# Fitting a nanobody to an aromatic, acid-edged surface

How do you cover exposed aromatic rings when the loops around them are full of carboxylates and backbone polar groups? That is the problem at this site on an Fe-S-cluster-containing dehydrogenase component from Desulforhopalus singaporensis. Rings offer nonpolar surface to bury, but any polar group buried along with them gives up water and needs a replacement partner.

Target sequence, possibly a single domain of the protein: MGEVESAVEQEPYVITIDYTRCSGCRVCELACSLSHYQECSSNLSRIRLVEVTVAGVVAAAPTLCQNCCDPPCEKICPTGATRRDPESNLMTVAEELCIGCKGCVHGCPFGATAINPYRDAAFRCDQCGGFPVCVEVCPENVLSYWPLSVVSNRLRRKRKKMSANFSLPAPTVL

Starting nanobody (VHH): QVQLQESGGGLVQAGGSLRLSCAASGSLFSRAHMGWYRQAPGKQREFVAISDTRDTLYAGSVKGRFTISRDNAKNTVYLQMNSLEPEDTAVYYCNVHRFYKEYWGQGTQVTVSA

The predicted pose of the binder on its target:
Amino acid sequence: MGEVESAVEQEPYVITIDYTRCSGCRVCELACSLSHYQECSSNLSRIRLVEVTVAGVVAAAPTLCQNCCDPPCEKICPTGATRRDPESNLMTVAEELCIGCKGCVHGCPFGATAINPYRDAAFRCDQCGGFPVCVEVCPENVLSYWPLSVVSNRLRRKRKKMSANFSLPAPTVL
Amino acid sequence: QVQLQESGGGLVQAGGSLRLSCAASGSLFSRAHMGWYRQAPGKQREFVAISDTRDTLYAGSVKGRFTISRDNAKNTVYLQMNSLEPEDTAVYYCNVHRFYKEYWGQGTQVTVSA
């Protein structure tokens, strides 16, 4: 009784962002670059803060790859280097196929893709293998990691609120 | 491989309480999300509560009545269910998410009589 494995669909998880709580400290950027490249540099971070202005007040807005359902980065990639990994369901880059053309960088509506300065290849958030360090280190709990199905309605409400109150890039759509 | 075993279900009168437990076997999981879902007959499985290492989320229908907690030393997650209503009748499933993988228990029946 009770030892039968069930065939259950994988539940996609997302990193959620509450822009209204962000202090702009950039600890998430440092943790991301250290975790992936053992070096503290914003140019090596896969999460990036952007500055936005609302009613004359400068605010920070973290951005990272949202693993879109219909990803423009995959469609624009000339070599197939940008693709969805079937195991993790995340958008990935096969560096050996990447030619550094920056099509995906310019085509991302969120600005969530960049070129690794040491590799001349695109890179983006990989959720740290399912345990995002940026979520762990954020002192203001701006970032969280939850199942998409649990938080999807909250994400829609936050996007409406942020769009009404701030000049931000289009909110995450998965 | 991680295996999950729920316990603590049963029959209880409306207004009563139950505490569900879910023990995990195999390698673990200080960095896992652990949670509870439920499925009433003829309905889709629905979210009840989930915990990571810092925070919890609850479904609106159970907020204030149910409390999720975890004991990482025992690899166990709990669901304290108070003020039970007949609408809470369902099979309750334990869930663990770790490193892109989902693990599910076999479920424990909770029945709330009027």
């Amino acid at each position: 009784m009770g030892e039968v494995e069930s065939a259950v669909e994988q539940e996609p998880y997302v990193i959620t962002i509450d822009y209204t709580r962000c202090s702009g400290c950039r600890v998430c950027e440092l943790a991301c670059s250290l975790s992936h490249y053992q070096e503290c540099s914003s140019n090596l971070s896969r999460i990036r803060l952007v500055e936005v202005t609302v009613a004359g007040v400068v605010a920070a807005a973290p951005t990272l790859c949202q693993n879109c359902c219909d990803p423009p980065c995959e469609k624009i990639c000339p070599t197939g280097a940008t693709r969805r990994d079937p195991e993790s369901n995340l958008m990935t880059v096969a560096e050996e196929l990447c030619i550094g053309c920056k099509g995906c960088v310019h085509g991302c509506p969120f600005g969530a893709t960049a070129i690794n300065p040491y590799r001349d290849a695109a890179f983006r958030c990989d959720q740290c293998g399912g345990f995002p360090v940026c979520v762990e280190v954020c002192p203001e709990n701006v970032l969280s990691y939850w199942p998409l199905s649990v938080v999807s309605n909250r994400l829609r409400r936050k996007r409406k609120k942020m769009s009404a109150n701030f000049s931000l890039p289009a909110p995450t759509v998965l | 491989q991680v295996q999950l075993q729920e316990s603590g279900g049963g029959l209880v009168q409306a207004g009563g309480s139950l505490r569900l437990s879910c023990a995990a076997s195999g390698s673990l999981f200080s960095r896992a999300h652990m949670g509870w879902y439920r499925q009433a007959p003829g309905k889709q499985r629905e979210f009840v509560a989930i915990s990571d290492t810092r925070d919890t989320l609850y479904a609106g229908s159970v907020k204030g009545r149910f409390t999720i907690s975890r004991d990482n030393a025992k690899n166990t997650v709990y669901l304290q269910m108070n003020s039970l209503e007949p609408e809470d009748t369902a099979v309750y499933y334990c869930n663990v998410h770790r490193f892109y993988k989902e693990y599910w228990g076999q479920g424990t029946q909770v029945t709330v009589s009027a």

The structures and binding outcomes here are all computational estimates, and none has been measured. Numbering runs sequentially along each chain, without an antibody scheme.

In the starting model, binder H33, I50, D52, D55 and L57 gather around target W146, while binder H33 and H97 meet target Y13. Binder R31 pairs with target E136, and binder Y100 lies against the loop around target G129. Each step edits the binder and is compared with the reference, meaning the best design so far.

## Step 1: R31K, R54H, Y58F

R31K, R54H and Y58F together are predicted to impair binding. In CDR1, lysine keeps arginine's contact with target F131 but loses the salt bridge to E136. In CDR2, H54 retains hydrogen bonds to target N141 and the V135 backbone but drops the one to the L143 backbone. Binder position 58 has no consistent contact either way. The lost polar links may explain the decline, though the edits cannot be separated. The starting design remains the reference.

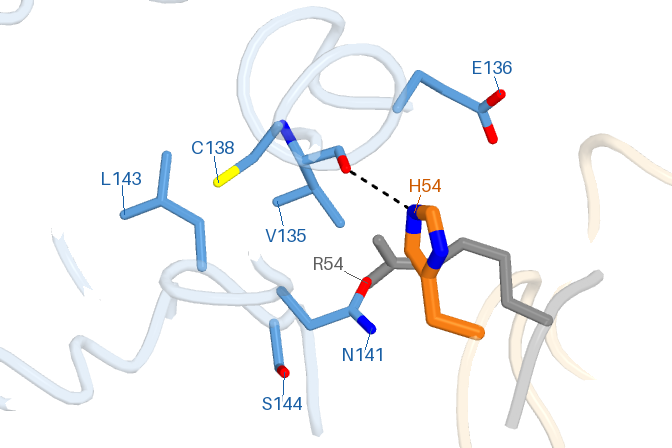
R54H near target V135, E136, N141 and L143, with the old side chain gray, the new one orange and target residues blue. Each close-up shows one of several predicted models, with close polar atoms joined by dashes; the discussion ignores those that don't recur across predictions.

## Step 2: R31W, H97S, E102D

The calculation disfavors R31W with H97S and E102D. W31 only grazes target F131 and cannot form the E136 salt bridge. In CDR3, S97 swaps ring contact with target Y13 for a hydrogen bond. D102 bonds to the backbone of target E11 but brings its negative charge close to that glutamate. Lost pairing, reduced packing and repulsion could all contribute, and none of these edits is kept.

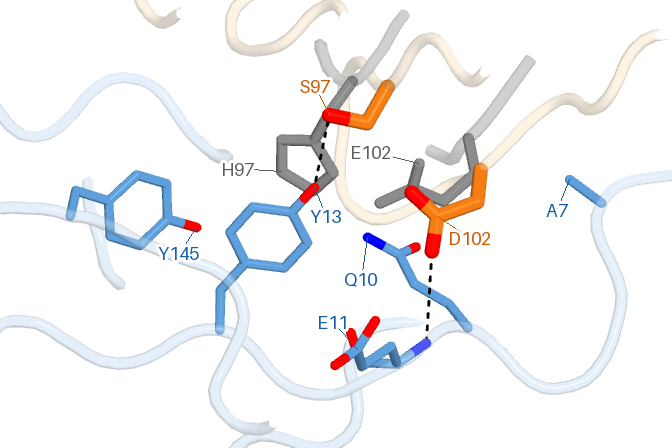
E102D and H97S beside target Q10, E11, Y13 and Y145.

## Step 3: Y100F

Y100F is predicted to improve binding. The CDR3 tyrosine rests against target S88, L90, G129 and G130 and hydrogen-bonds to the backbones of D126 and G129. Phenylalanine gives up those bonds, keeps the packing and adds Q127. Nearby, binder F99 picks up target F131.

With only one edit, the gain belongs to removing the hydroxyl. Perhaps its bonds do not repay the cost of taking it out of water, or the ring settles better without them. Y100F enters the reference.

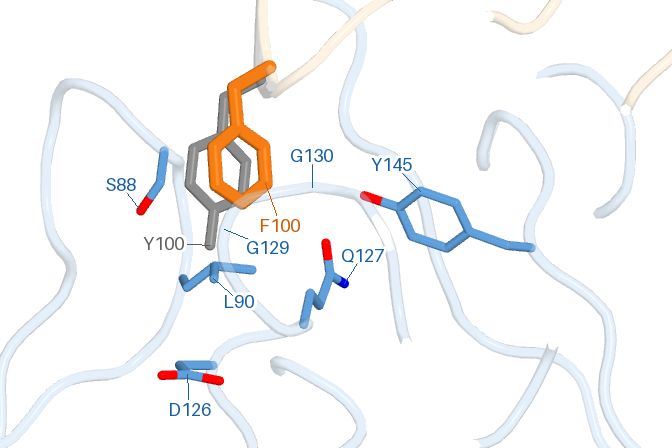
Y100F among target S88, L90, D126, Q127, G129 and G130.

## Step 4: I50V, H97M

Combining I50V and H97M is strongly disfavored by the calculation. In the reference, I50 in CDR2 touches target W146 and P147, and H97 touches target Y13. Valine is a carbon shorter, and methionine replaces a ring with a flexible chain. Either could loosen the central packing, but the variant cannot be placed reliably, so its contacts are unknown. Both edits are dropped.

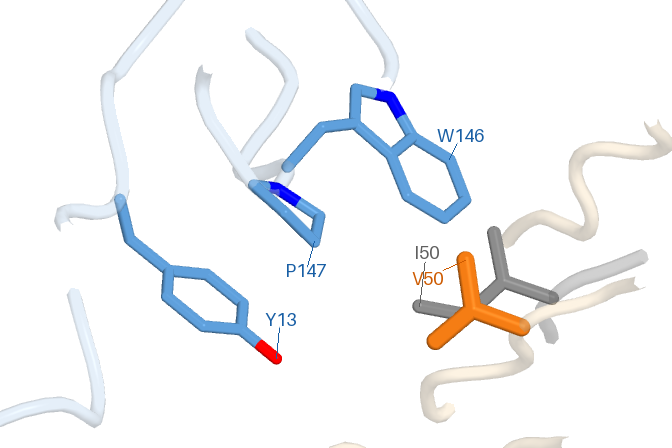
I50V next to target Y13, W146 and P147.

## Step 5: D52R

On its own, D52R is predicted to impair binding severely. The CDR2 aspartate lies against target W146, and arginine both reverses the charge and adds considerable length. No dependable complex emerges to show what goes wrong. This background apparently does not accommodate the change, and the reference stands.

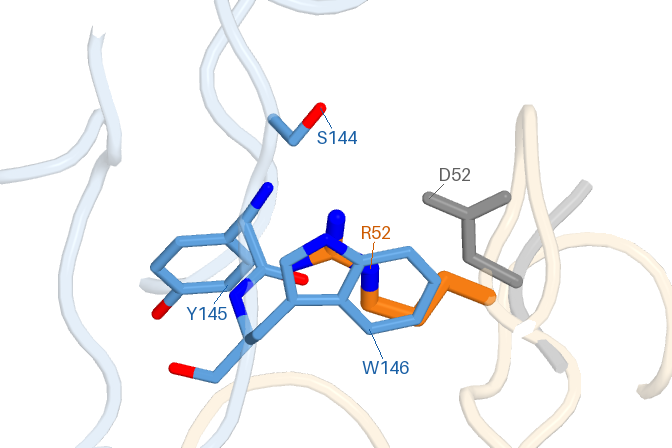
D52R laid onto the earlier design's pose, by target S144, Y145 and W146.

## Step 6: D52R, H97Y

Pairing D52R with H97Y is also heavily disfavored. The edits put larger side chains at the binder's contacts with target W146 and Y13, and the binding geometry is again uncertain. Since D52R alone already produces a large predicted loss, this says little about tyrosine at 97, except that it does not rescue the arginine here. Neither edit is retained.

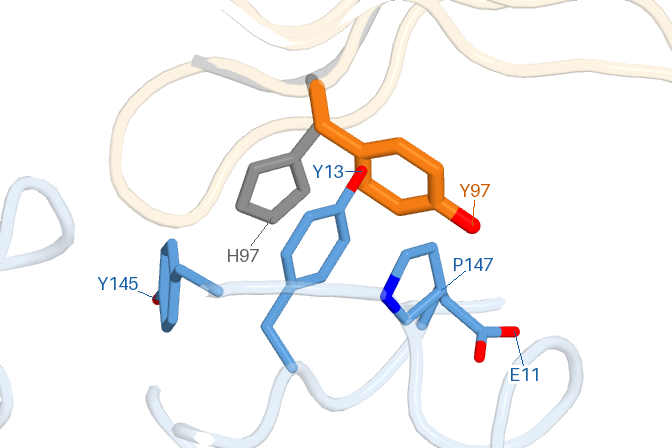
H97Y laid onto the earlier design's pose, near target E11, Y13, Y145 and P147.

## Step 7: D52R, L57E, F99A

A large loss of binding is predicted for D52R with L57E and F99A. L57E puts a carboxylate where leucine touches target W146, and F99A removes a CDR3 ring that contacts target G130 and F131. Both sacrifice nonpolar surface, but with D52R present and no trustworthy model of the complex, their individual costs are unknown. The reference still carries only Y100F.

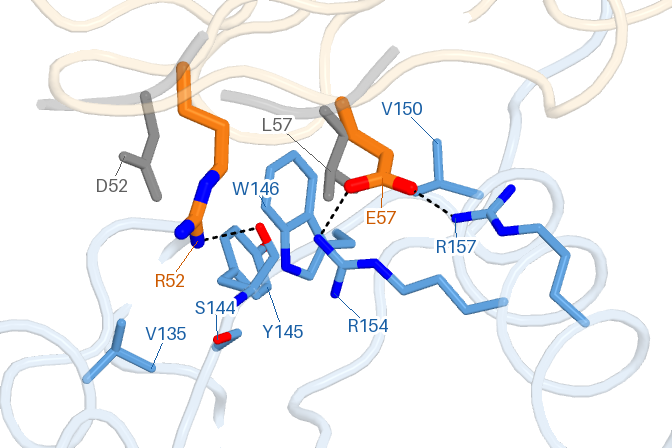
L57E and D52R with target Y145, W146, V150 and R154.

## Step 8: H97Y, E102Q

The calculation favors H97Y with E102Q. Y97 keeps histidine's contact with target Y13 and also reaches Y145, through both packing and a hydrogen bond. Q102 replaces a glutamate that sits against target E11, and it makes only light contact with target S6, E9, Q10, E11 and Y13. The backbone of binder Y58 also gains a hydrogen bond to target R154.

Fuller aromatic contact and less negative charge beside an acidic stretch are both reasonable explanations, although neither edit is isolated. Both join the reference.

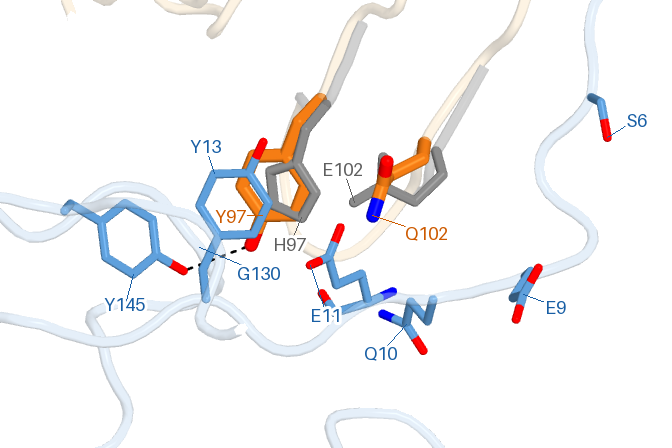
E102Q and H97Y alongside target E9, Q10, E11, Y13 and Y145.

## Step 9: L28S, D52R, R98I

L28S, D52R and R98I together are predicted to improve binding. R52 stays against target W146 and forms a salt bridge with E136, which aspartate cannot do. Binder positions 28 in CDR1 and 98 in CDR3 make no lasting target contact before or after. Elsewhere, binder Q102 and W104 gain hydrogen bonds involving target Q10 and E9, while binder R54 loses its bond to target N141 and binder F99 leaves target F131.

Compare step 6, which also has R52 and Y97 but lacks E102Q, L28S and R98I. Some of those differences evidently make the arginine acceptable, perhaps through loop shape or charge balance, but the contacts do not reveal which. All three edits are carried forward.

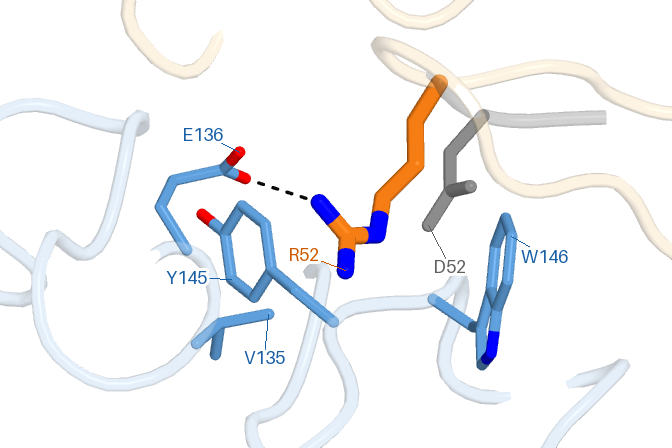
D52R near target V135, E136, Y145 and W146.

## Step 10: L57Q

The single edit L57Q is strongly disfavored. By now, this CDR2 leucine lies against target W146 and the helix residues V150 and R154. Glutamine is similar in size but polar, and with it the complex can no longer be modelled reliably. The likely reading is that this patch needs a well-fitting hydrocarbon side chain. Leucine stays.

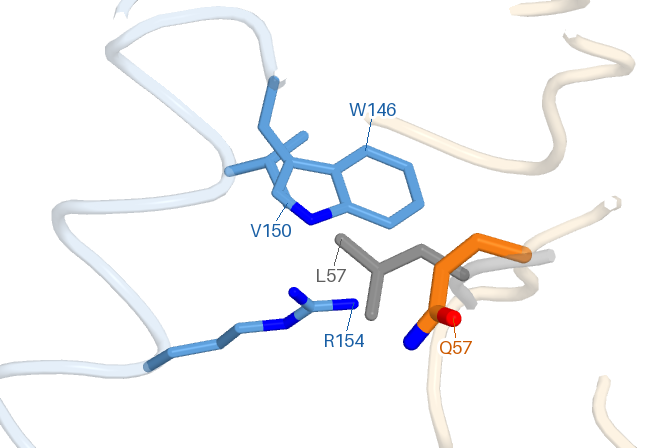
L57Q facing target W146, V150 and R154.

## Step 11: R31N, N95Y, Q102S

R31N, N95Y and Q102S are predicted to impair binding greatly. N31 still touches target F131. At the start of CDR3, Y95 trades asparagine's faint contact with target Y13 for contact with E11. S102 preserves the hydrogen bonds to target Q10 and E11 but loses Y13.

Meanwhile, binder H33 exchanges its bond to the target Y145 backbone for one to Y13. That suggests a disturbed center, though these modest shifts do not clearly explain so large a drop. The reference is unchanged.

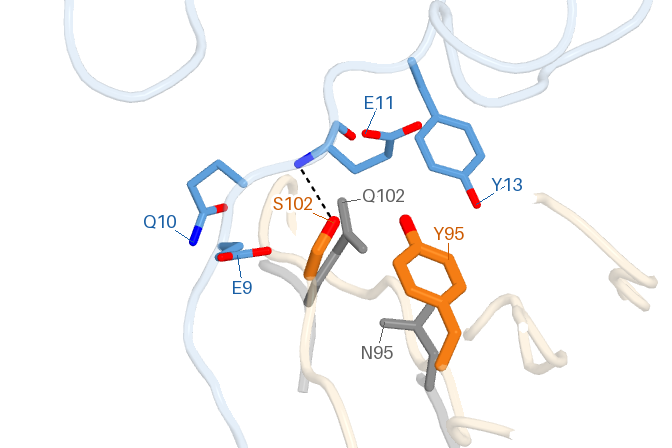
Q102S and N95Y by target E9, Q10, E11 and Y13.

## Step 12: R54K

R54K leaves predicted binding essentially unchanged. In this reference, R54 no longer holds a consistent target contact. Lysine touches target E136 and hydrogen-bonds to the backbones of V135, E136 and C138. Those bonds may simply offset the cost of desolvating and immobilizing a flexible side chain. Arginine is retained.

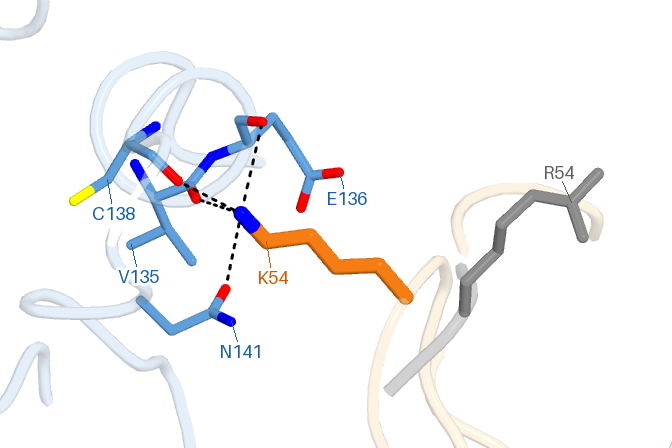
R54K beside target V135, E136, C138 and N141.

## Step 13: T53Y, T56D, L57V

The CDR2 edits T53Y, T56D and L57V are sharply disfavored. In the reference, T53 nestles against target F131 and hydrogen-bonds to E136, T56 brushes target W146, and L57 spans target W146, V150 and R154. Tyrosine might crowd the first site, aspartate adds charge at the second, and valine shortens the reach at the third. The variant's placement is too uncertain to distinguish these possibilities, and it is set aside.

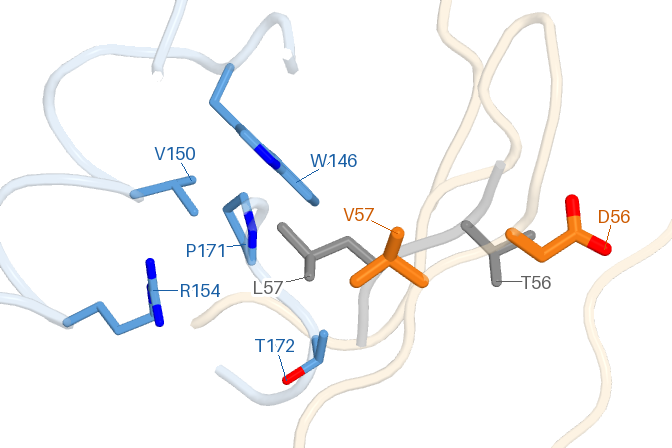
L57V and T56D near target W146, V150 and R154.

## Step 14: T53S, T56N, L57I

T53S, T56N and L57I also bring a large predicted impairment. S53 keeps the hydrogen bond to target E136 but loses threonine's packing there and on F131. N56 loses the light touch on target W146. I57 still meets W146 but no longer reaches target V150 or R154, and binder K101 loses its salt bridge to target E87.

Even conservative edits can shed useful contact. Isoleucine branches closer to the backbone than leucine, which may spoil the fit, although it shares the outcome with the other edits. None is kept.

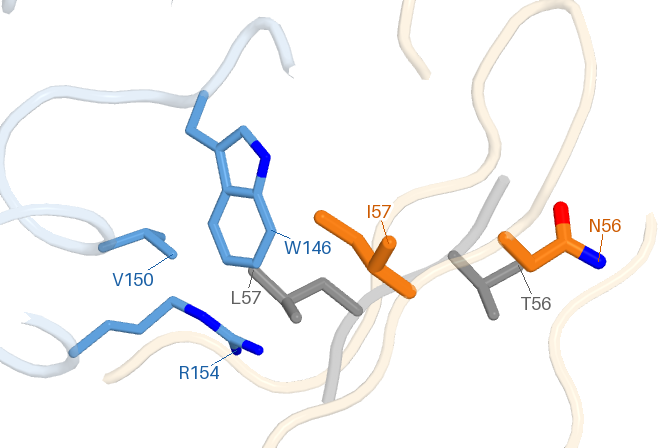
L57I and T56N with target W146, V150 and R154.

## Step 15: H33V, F100Q, Q102H

The calculation disfavors H33V with F100Q and Q102H. In CDR1, V33 retains target Y13 but loses W146 and Y145, including the backbone hydrogen bond. Q100 bonds to target Q127 but gives up S88 and L90. H102 keeps the bond to the target E11 backbone while losing Y13, and binder Y97 loses its bond to target Y145. A new salt bridge from binder framework R45 to target E9 apparently cannot make up for the thinner aromatic contact. The reference holds.

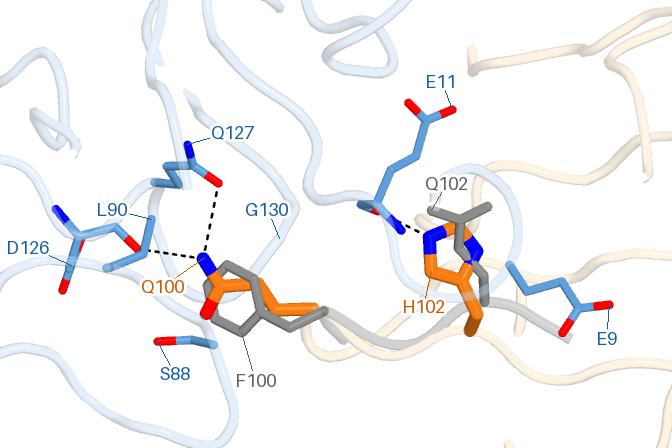
F100Q and Q102H with target E9, E11, S88, L90 and Q127.

## What this target wants from a binder

The best design is the reference from step 9, carrying L28S, D52R, H97Y, R98I, Y100F and E102Q. It is predicted to bind far better than the start, and its interface is modelled with confidence.

Final sequence: QVQLQESGGGLVQAGGSLRLSCAASGSSFSRAHMGWYRQAPGKQREFVAISRTRDTLYAGSVKGRFTISRDNAKNTVYLQMNSLEPEDTAVYYCNVYIFFKQYWGQGTQVTVSA

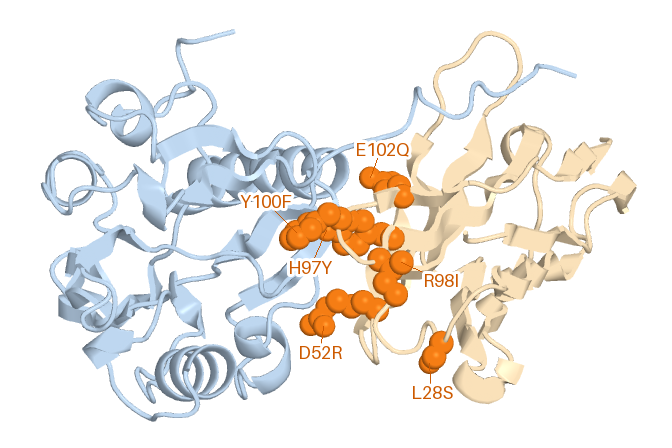
The whole final complex, with the target pale blue, the binder pale orange and side chains that differ from the start as orange spheres.

The predictions favor close coverage of target Y13, Y145 and W146. Binder H33 and Y97 supply rings that also hydrogen-bond, while binder F47, I50 and L57 provide nonpolar contact from target W146 toward the adjoining helix. Single edits give the clearest preferences: leucine over glutamine at binder position 57, and phenylalanine over tyrosine at 100, facing target L90 and the glycine loop.

Around that center, the favored design meets target E136 with binder R52 and the compact T53, and target E87 with binder K101. It places neutral Q102 beside target E11. These assignments rest on modelled contacts and combined edits, and R52 is favored only in the background of step 9.

The calculations argue against shrinking the central side chains, making position 57 polar or keeping an acid at 102. They also caution against choosing edits by hydrogen bonds alone: Y100F loses bonds and is favored, while R54K gains them with no predicted benefit.